# Redesigning a minibinder against a DUF4279 domain

How does a small protein grip a site that mixes exposed backbone, greasy side chains and charges? Polar groups need new partners when they lose their water, while nonpolar ones need a close fit. Here the target is a DUF4279 domain-containing protein from unclassified Elusimicrobiota. Nobody has measured binding, and all structures and outcomes below are predictions.

Target: MLGRENITVRLKITSSTLTAADIEARLGMKPDESWKLGDKTGVFGAIEKAHCYALVSTPMPTASLDEHVQSILRRAAPVAAKIGEFAAQAKIQMICTIQRKTLPPISLGRDDVRWLGVMGAQLDVEVTLMPDPAREALRGGGAAGDPAKKPPTTGF

Starting binder: MSEEEYRFRIRYEPTESGNVRVTVEEKNAEDKGILIEKQKIEFPADGDPDEFIAALREAYRFLAEEVR

Every change is to the binder, which has 68 residues, so higher numbers always belong to the target. Initially, the binder's first strand pairs with target Leu123 through Val127, and its helix covers Leu103 through Val113. Each mutant is made from, and compared with, the best design so far: the incumbent.

## Tyrosine 12 to threonine, leucine 56 to aspartate

With these changes, predicted binding goes down. Thr12 keeps the backbone hydrogen bond to target Leu123 but loses the ring's packing. Leu56 rests against target Ser107, Leu108 and Leu123, whereas Asp56 only grazes the leucines. A charge probably suits this greasy patch poorly, though either change could be responsible.

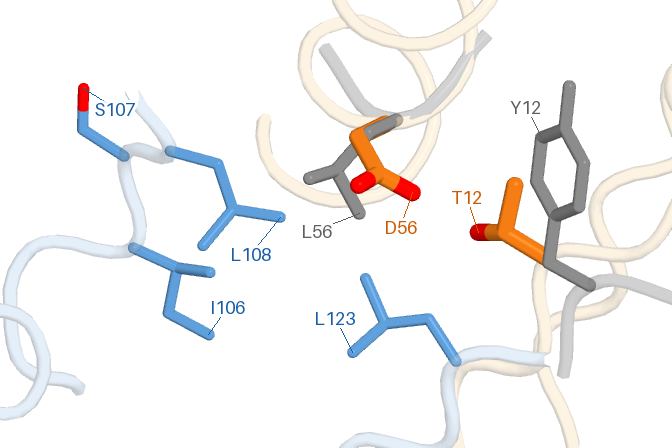
Tyrosine 12 to threonine and leucine 56 to aspartate (old gray, new orange) near target Leu108 and Leu123 (blue). The close-ups each come from a single predicted structure, whose polar contacts are dashed; the discussion ignores those that don't recur across predictions.

## Glutamate 3 to tyrosine, isoleucine 10 to valine

This mutant is predicted to rank far below the incumbent. Tyr3 adds target Met130 to the existing Pro131 contact, but the binder shifts and position 10 loses its backbone hydrogen bond to Val125. Valine offers the same backbone groups as isoleucine, so that loss is presumably indirect.

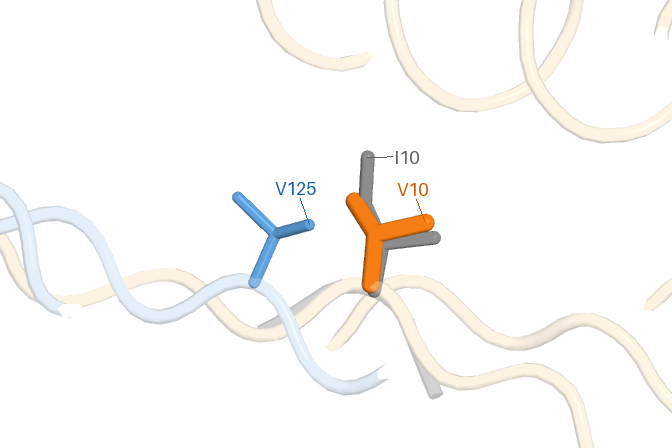
Isoleucine 10 to valine beside target Val125.

## Arginine 7 to isoleucine, tyrosine 60 to histidine

It would seem that this pair leaves modelled affinity lower. Ile7 touches target Thr128 as arginine does. His60 preserves the hydrogen bond to the Pro104 backbone but stops packing against that proline, so the smaller, more polar ring may cover this loop less well.

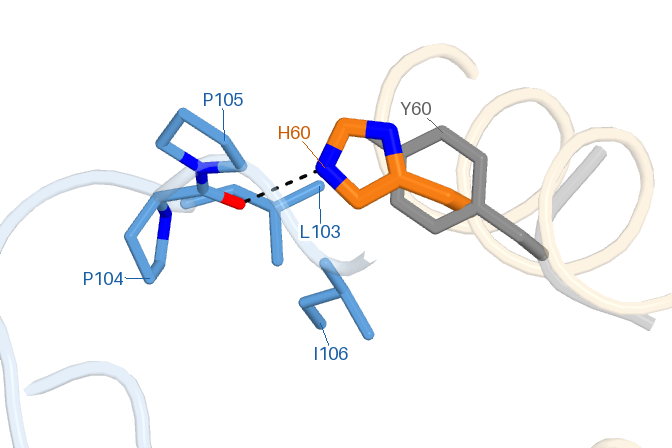
Tyrosine 60 to histidine against target Leu103 through Ile106.

## Phenylalanine 8 to methionine, leucine 63 to valine

Computed binding trails the incumbent's by a wide margin. Met8 still pairs with the backbone of target Val127, and Val63 still meets Leu103. Elsewhere, binder Phe52 loses Leu108, but the contacts do not readily explain so large a drop.

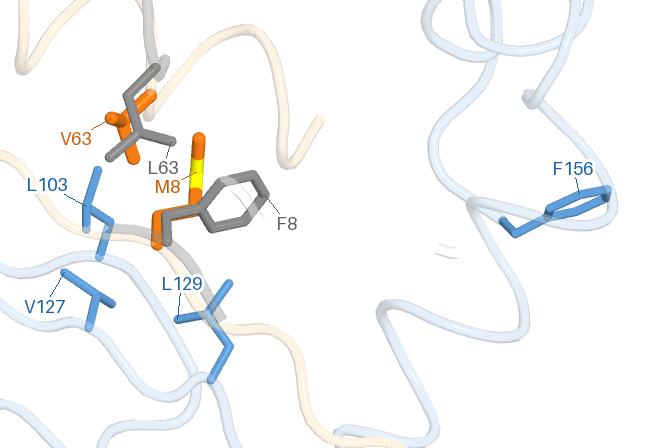
Phenylalanine 8 to methionine and leucine 63 to valine near target Leu103 and Val127.

## Glutamate 3 to asparagine, proline 14 to arginine

These changes make predicted binding stronger, and both carry forward. Asn3, in the opening loop, gives up target Pro131, while Arg14, on the first strand, loses proline's faint touch on Gln122. Neither new residue holds a stable contact, so the gain is unexplained.

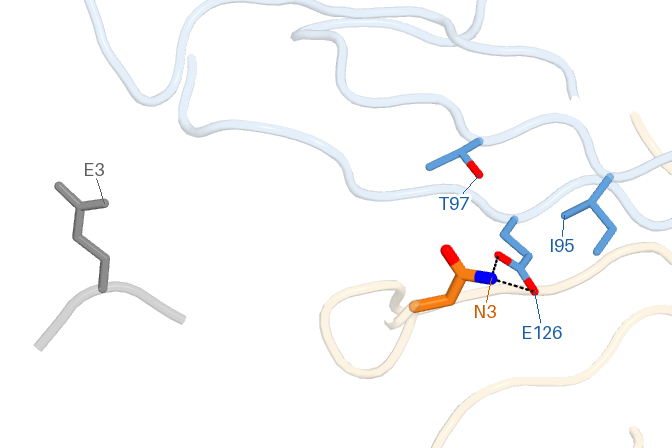
Glutamate 3 to asparagine near target Thr97 and Glu126, with the old binder overlaid on the new pose.

## Arginine 7 to glutamate, arginine 11 to tyrosine

Two strand arginines are replaced, and the computed outcome is a steep decline. Tyr11 lies against target Asp124 but cannot reproduce arginine's salt bridge. The binder shifts, and position 7 loses the backbone hydrogen bond it makes to Val127 in the incumbent. Removing positive charge beside an acidic strand plausibly hurts.

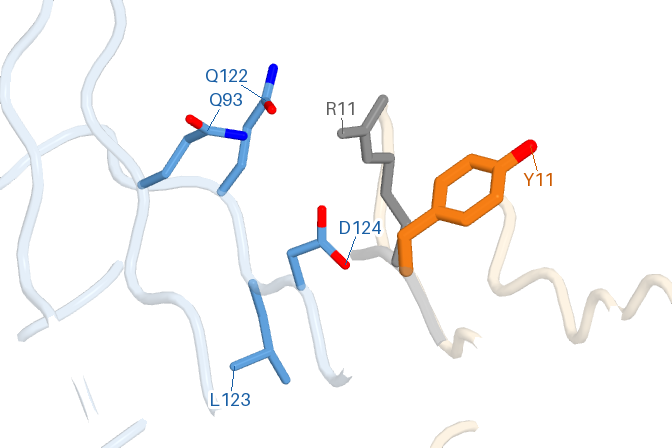
Arginine 11 to tyrosine near target Gln122 and Asp124.

## Asparagine 3 to threonine, phenylalanine 52 to tyrosine

Predicted binding goes up, and this mutant becomes the incumbent. Position 3 still has no lasting contact. On the helix, Tyr52 keeps target Val113 and trades Leu108 for Leu116 and Leu123, while binder Ile10 gains packing against Val125. Better hydrophobic coverage is a reasonable guess, though tyrosine is not tested alone.

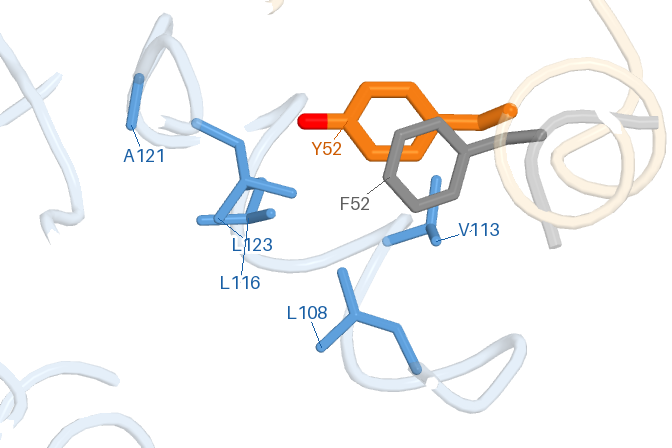
Phenylalanine 52 to tyrosine among target Val113, Leu116 and Leu123.

## Proline 49 to tyrosine, leucine 63 to aspartate

The binder is expected to rank far below the incumbent. Pro49 and Leu63 touch target Val113 and Leu103 from opposite ends of the helix, but the mutant cannot be placed reliably, so its contacts are unknown. Added bulk at one end or charge at the other could be responsible.

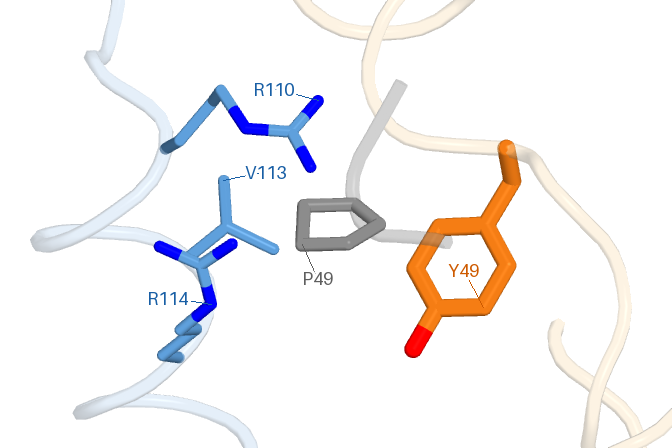
Proline 49 to tyrosine, overlaid on the earlier pose near target Arg110, Val113 and Arg114.

## Tyrosine 12 to arginine, isoleucine 53 to lysine

This pair appears to leave predicted affinity much lower. Arg12 keeps its backbone bond to target Leu123 without tyrosine's packing. Lys53 drops Gly109 and Val113, touching only the like-charged Arg110, and binder Tyr52 loses both its leucine partners. Charged side chains seem poor covers for this nonpolar surface.

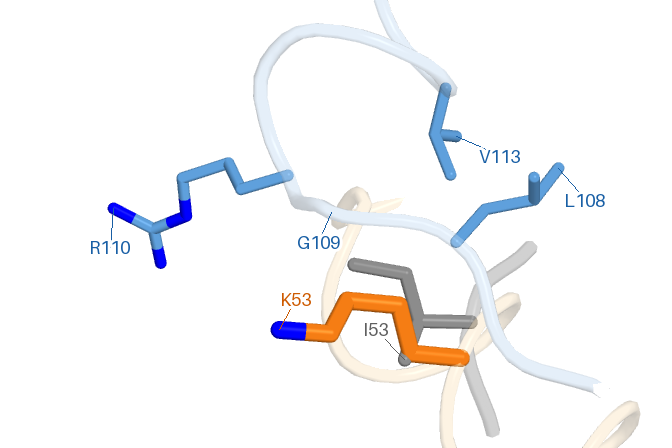
Isoleucine 53 to lysine near target Arg110 and Val113.

## Threonine 3 to asparagine, isoleucine 53 to valine

Modelled binding surpasses the incumbent's, and both changes are kept. The restored Asn3 now reaches target Thr97, while Val53 holds Gly109 and Val113 but releases Arg110. The binder resettles, and its Arg57 gains a hydrogen bond to the Leu108 backbone. Valine, smaller but still nonpolar, may permit this seating.

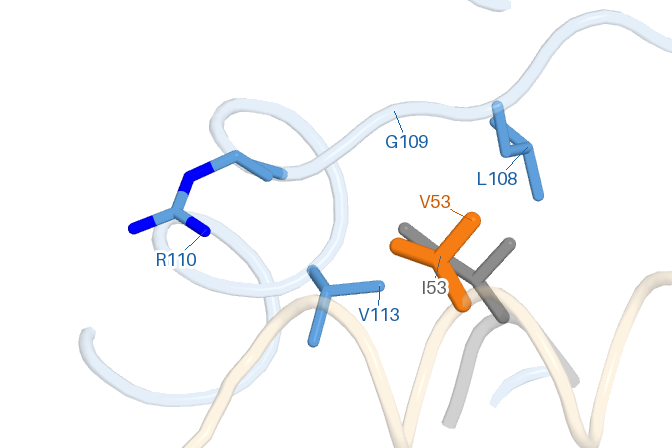
Isoleucine 53 to valine near target Gly109 and Val113.

## Glutamate 5 to proline, leucine 35 to tryptophan

These changes make predicted binding weaker. Pro5 packs against target Thr128, which glutamate only brushes, and position 35, on the third strand, engages the target in neither form. As the pose moves, binder Tyr6 gains a backbone bond to Leu129 and Arg7 loses its bond to Val127, possibly a poor trade.

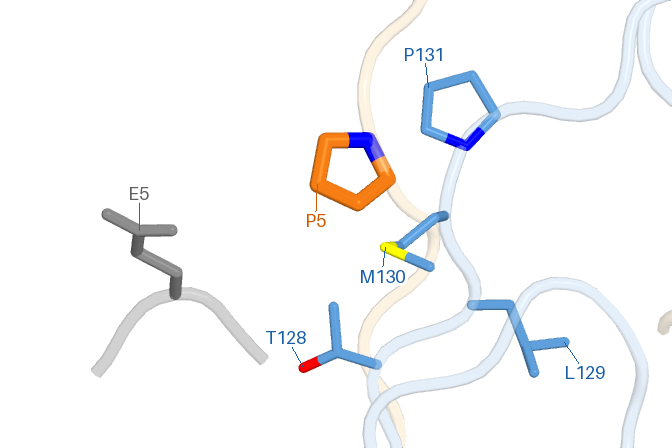
Glutamate 5 to proline near target Thr128 and Leu129, with the old binder overlaid on the new pose.

## Asparagine 3 to glutamate, tyrosine 60 to histidine

The loop and helix change together, and the predicted outcome is a large decline. Glu3 lets go of target Thr97, and His60 again keeps its hydrogen bond to Pro104 without packing there. The binder shifts, breaking its Arg57 bond to Leu108. Both histidine mutants fare worse, suggesting a preference for tyrosine without isolating it.

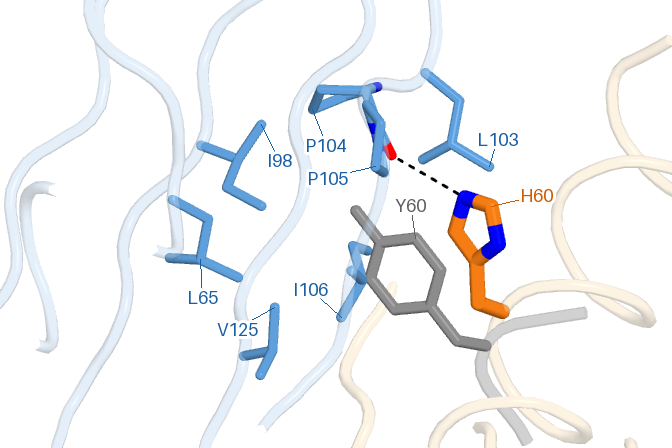
Tyrosine 60 to histidine near target Leu103, Pro104 and Ile106.

## Asparagine 3 to histidine, aspartate 50 to tyrosine

Here computed binding goes down sharply. His3 contacts target Pro131 instead of Thr97. Tyr50 merely skims Arg110, with which aspartate forms a salt bridge, and the shifted binder loses its Arg57 hydrogen bond. That charge pair may help position the helix.

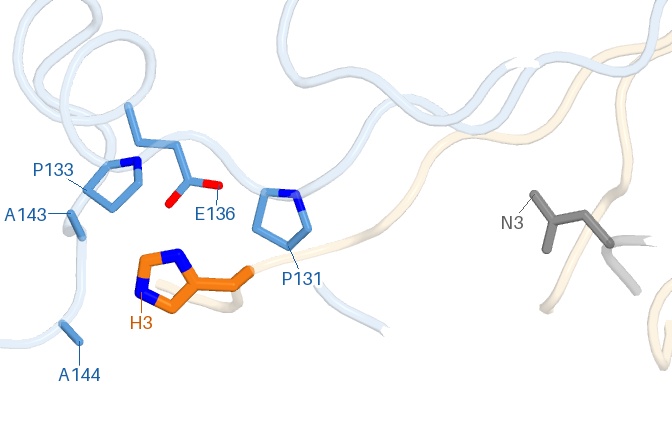
Asparagine 3 to histidine near target Pro131, with the old binder overlaid on the new pose.

## Phenylalanine 8 to valine, glutamate 13 to glutamine

This mutant is predicted to rank below the incumbent. Val8 keeps the backbone bond to target Val127 and adds packing, while position 13 still hardly meets Gln122. The cost may lie in the altered pose, where binder Arg7 loses its bond to Val127 and Val53 leaves Val113.

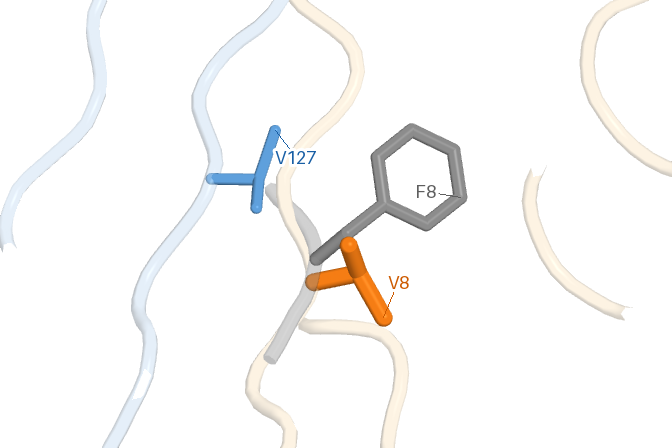
Phenylalanine 8 to valine beside target Val127.

## Tyrosine 52 to phenylalanine, leucine 56 to isoleucine

It would seem that these changes leave modelled affinity far lower. Phe52 retains target Val113, but Ile56 reaches only Leu108, where leucine also reaches Leu123. Branching nearer the backbone may spoil the fit, although the missing hydroxyl at position 52 could also matter.

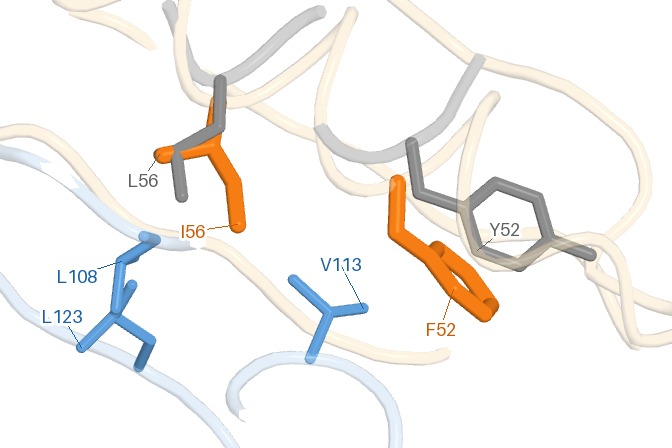
Tyrosine 52 to phenylalanine and leucine 56 to isoleucine near target Leu108, Val113 and Leu123.

## Leucine 56 to methionine, arginine 68 to isoleucine

Predicted binding trails the incumbent's. Met56 keeps target Leu123 but loses Leu108. In the shifted pose, the terminal Ile68 gains Leu129 while binder Val67 loses it. Like aspartate and isoleucine, methionine fails to pack against both target leucines, which may explain the decline.

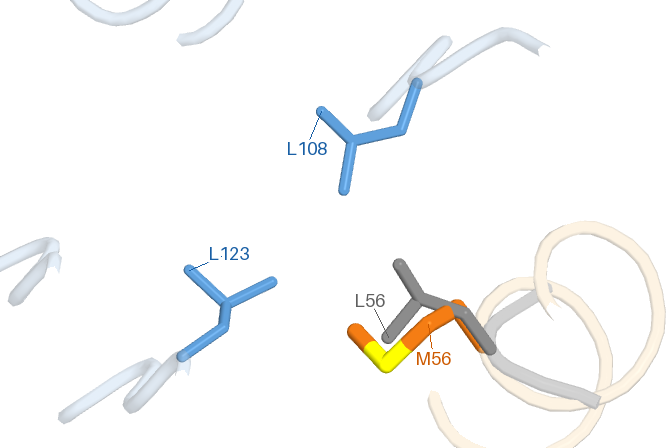
Leucine 56 to methionine near target Leu108 and Leu123.

## Methionine 1 to asparagine, arginine 57 to asparagine

This pair makes computed binding much weaker. Position 1 loses only glancing contacts with target Arg10 and Glu33. Asn57 makes no hydrogen bond to the Leu108 backbone, probably because it is too short. The pose also moves, costing binder Arg7 its bond to Val127.

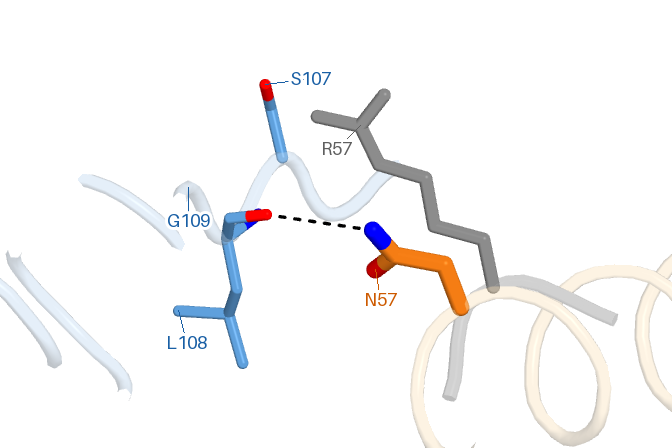
Arginine 57 to asparagine near target Ser107 through Gly109.

## Serine 2 to lysine, arginine 57 to phenylalanine

With these replacements, the predicted outcome is a large decline. Lys2 loses serine's marginal contact with target Glu126. The Phe57 ring cannot donate arginine's hydrogen bond to Leu108 and finds no stable partner as the binder shifts. Both replacements of Arg57 point to that bond mattering, though neither comes alone.

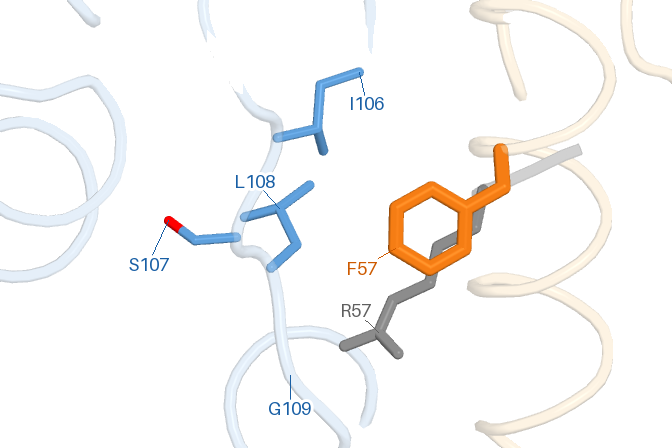
Arginine 57 to phenylalanine near target Ile106 through Gly109.

## The resulting design

The best design is predicted to bind far better than the start. It carries glutamate 3 to asparagine, proline 14 to arginine, phenylalanine 52 to tyrosine and isoleucine 53 to valine.

Final binder: MSNEEYRFRIRYERTESGNVRVTVEEKNAEDKGILIEKQKIEFPADGDPDEYVAALREAYRFLAEEVR

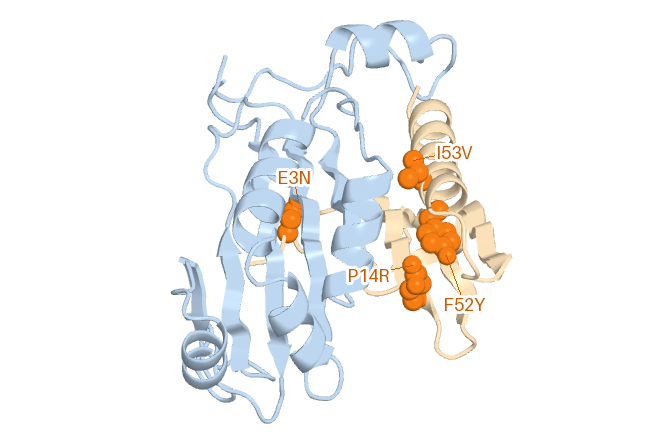
The final complex, with the target pale blue, the binder pale orange and changed side chains as orange spheres.

## What this target wants

The predictions favor a binder strand whose positions 7, 8, 10 and 12 pair with the backbone of target Val127, Val125 and Leu123. Along it, they favor phenylalanine at 8, a positive Arg11 opposite Asp124, and an aromatic Tyr12 over Leu116 and Leu123.

On the helix, they favor Tyr52 and a compact, nonpolar Val53 against target Val113, Leu56 spanning Leu108 and Leu123, and Tyr60 with Leu63 covering the loop around Leu103. Polar links accompany this packing: binder Asp50 pairs with Arg110, while Arg57 and Tyr60 bond to the target's backbone.

The predictions disfavor charge at binder positions 12, 53, 56 and 63, reshaping Leu56, shrinking Tyr60, and giving up the salt bridges or the Arg57 hydrogen bond. Because every mutant carries two changes, each single-residue preference remains an inference.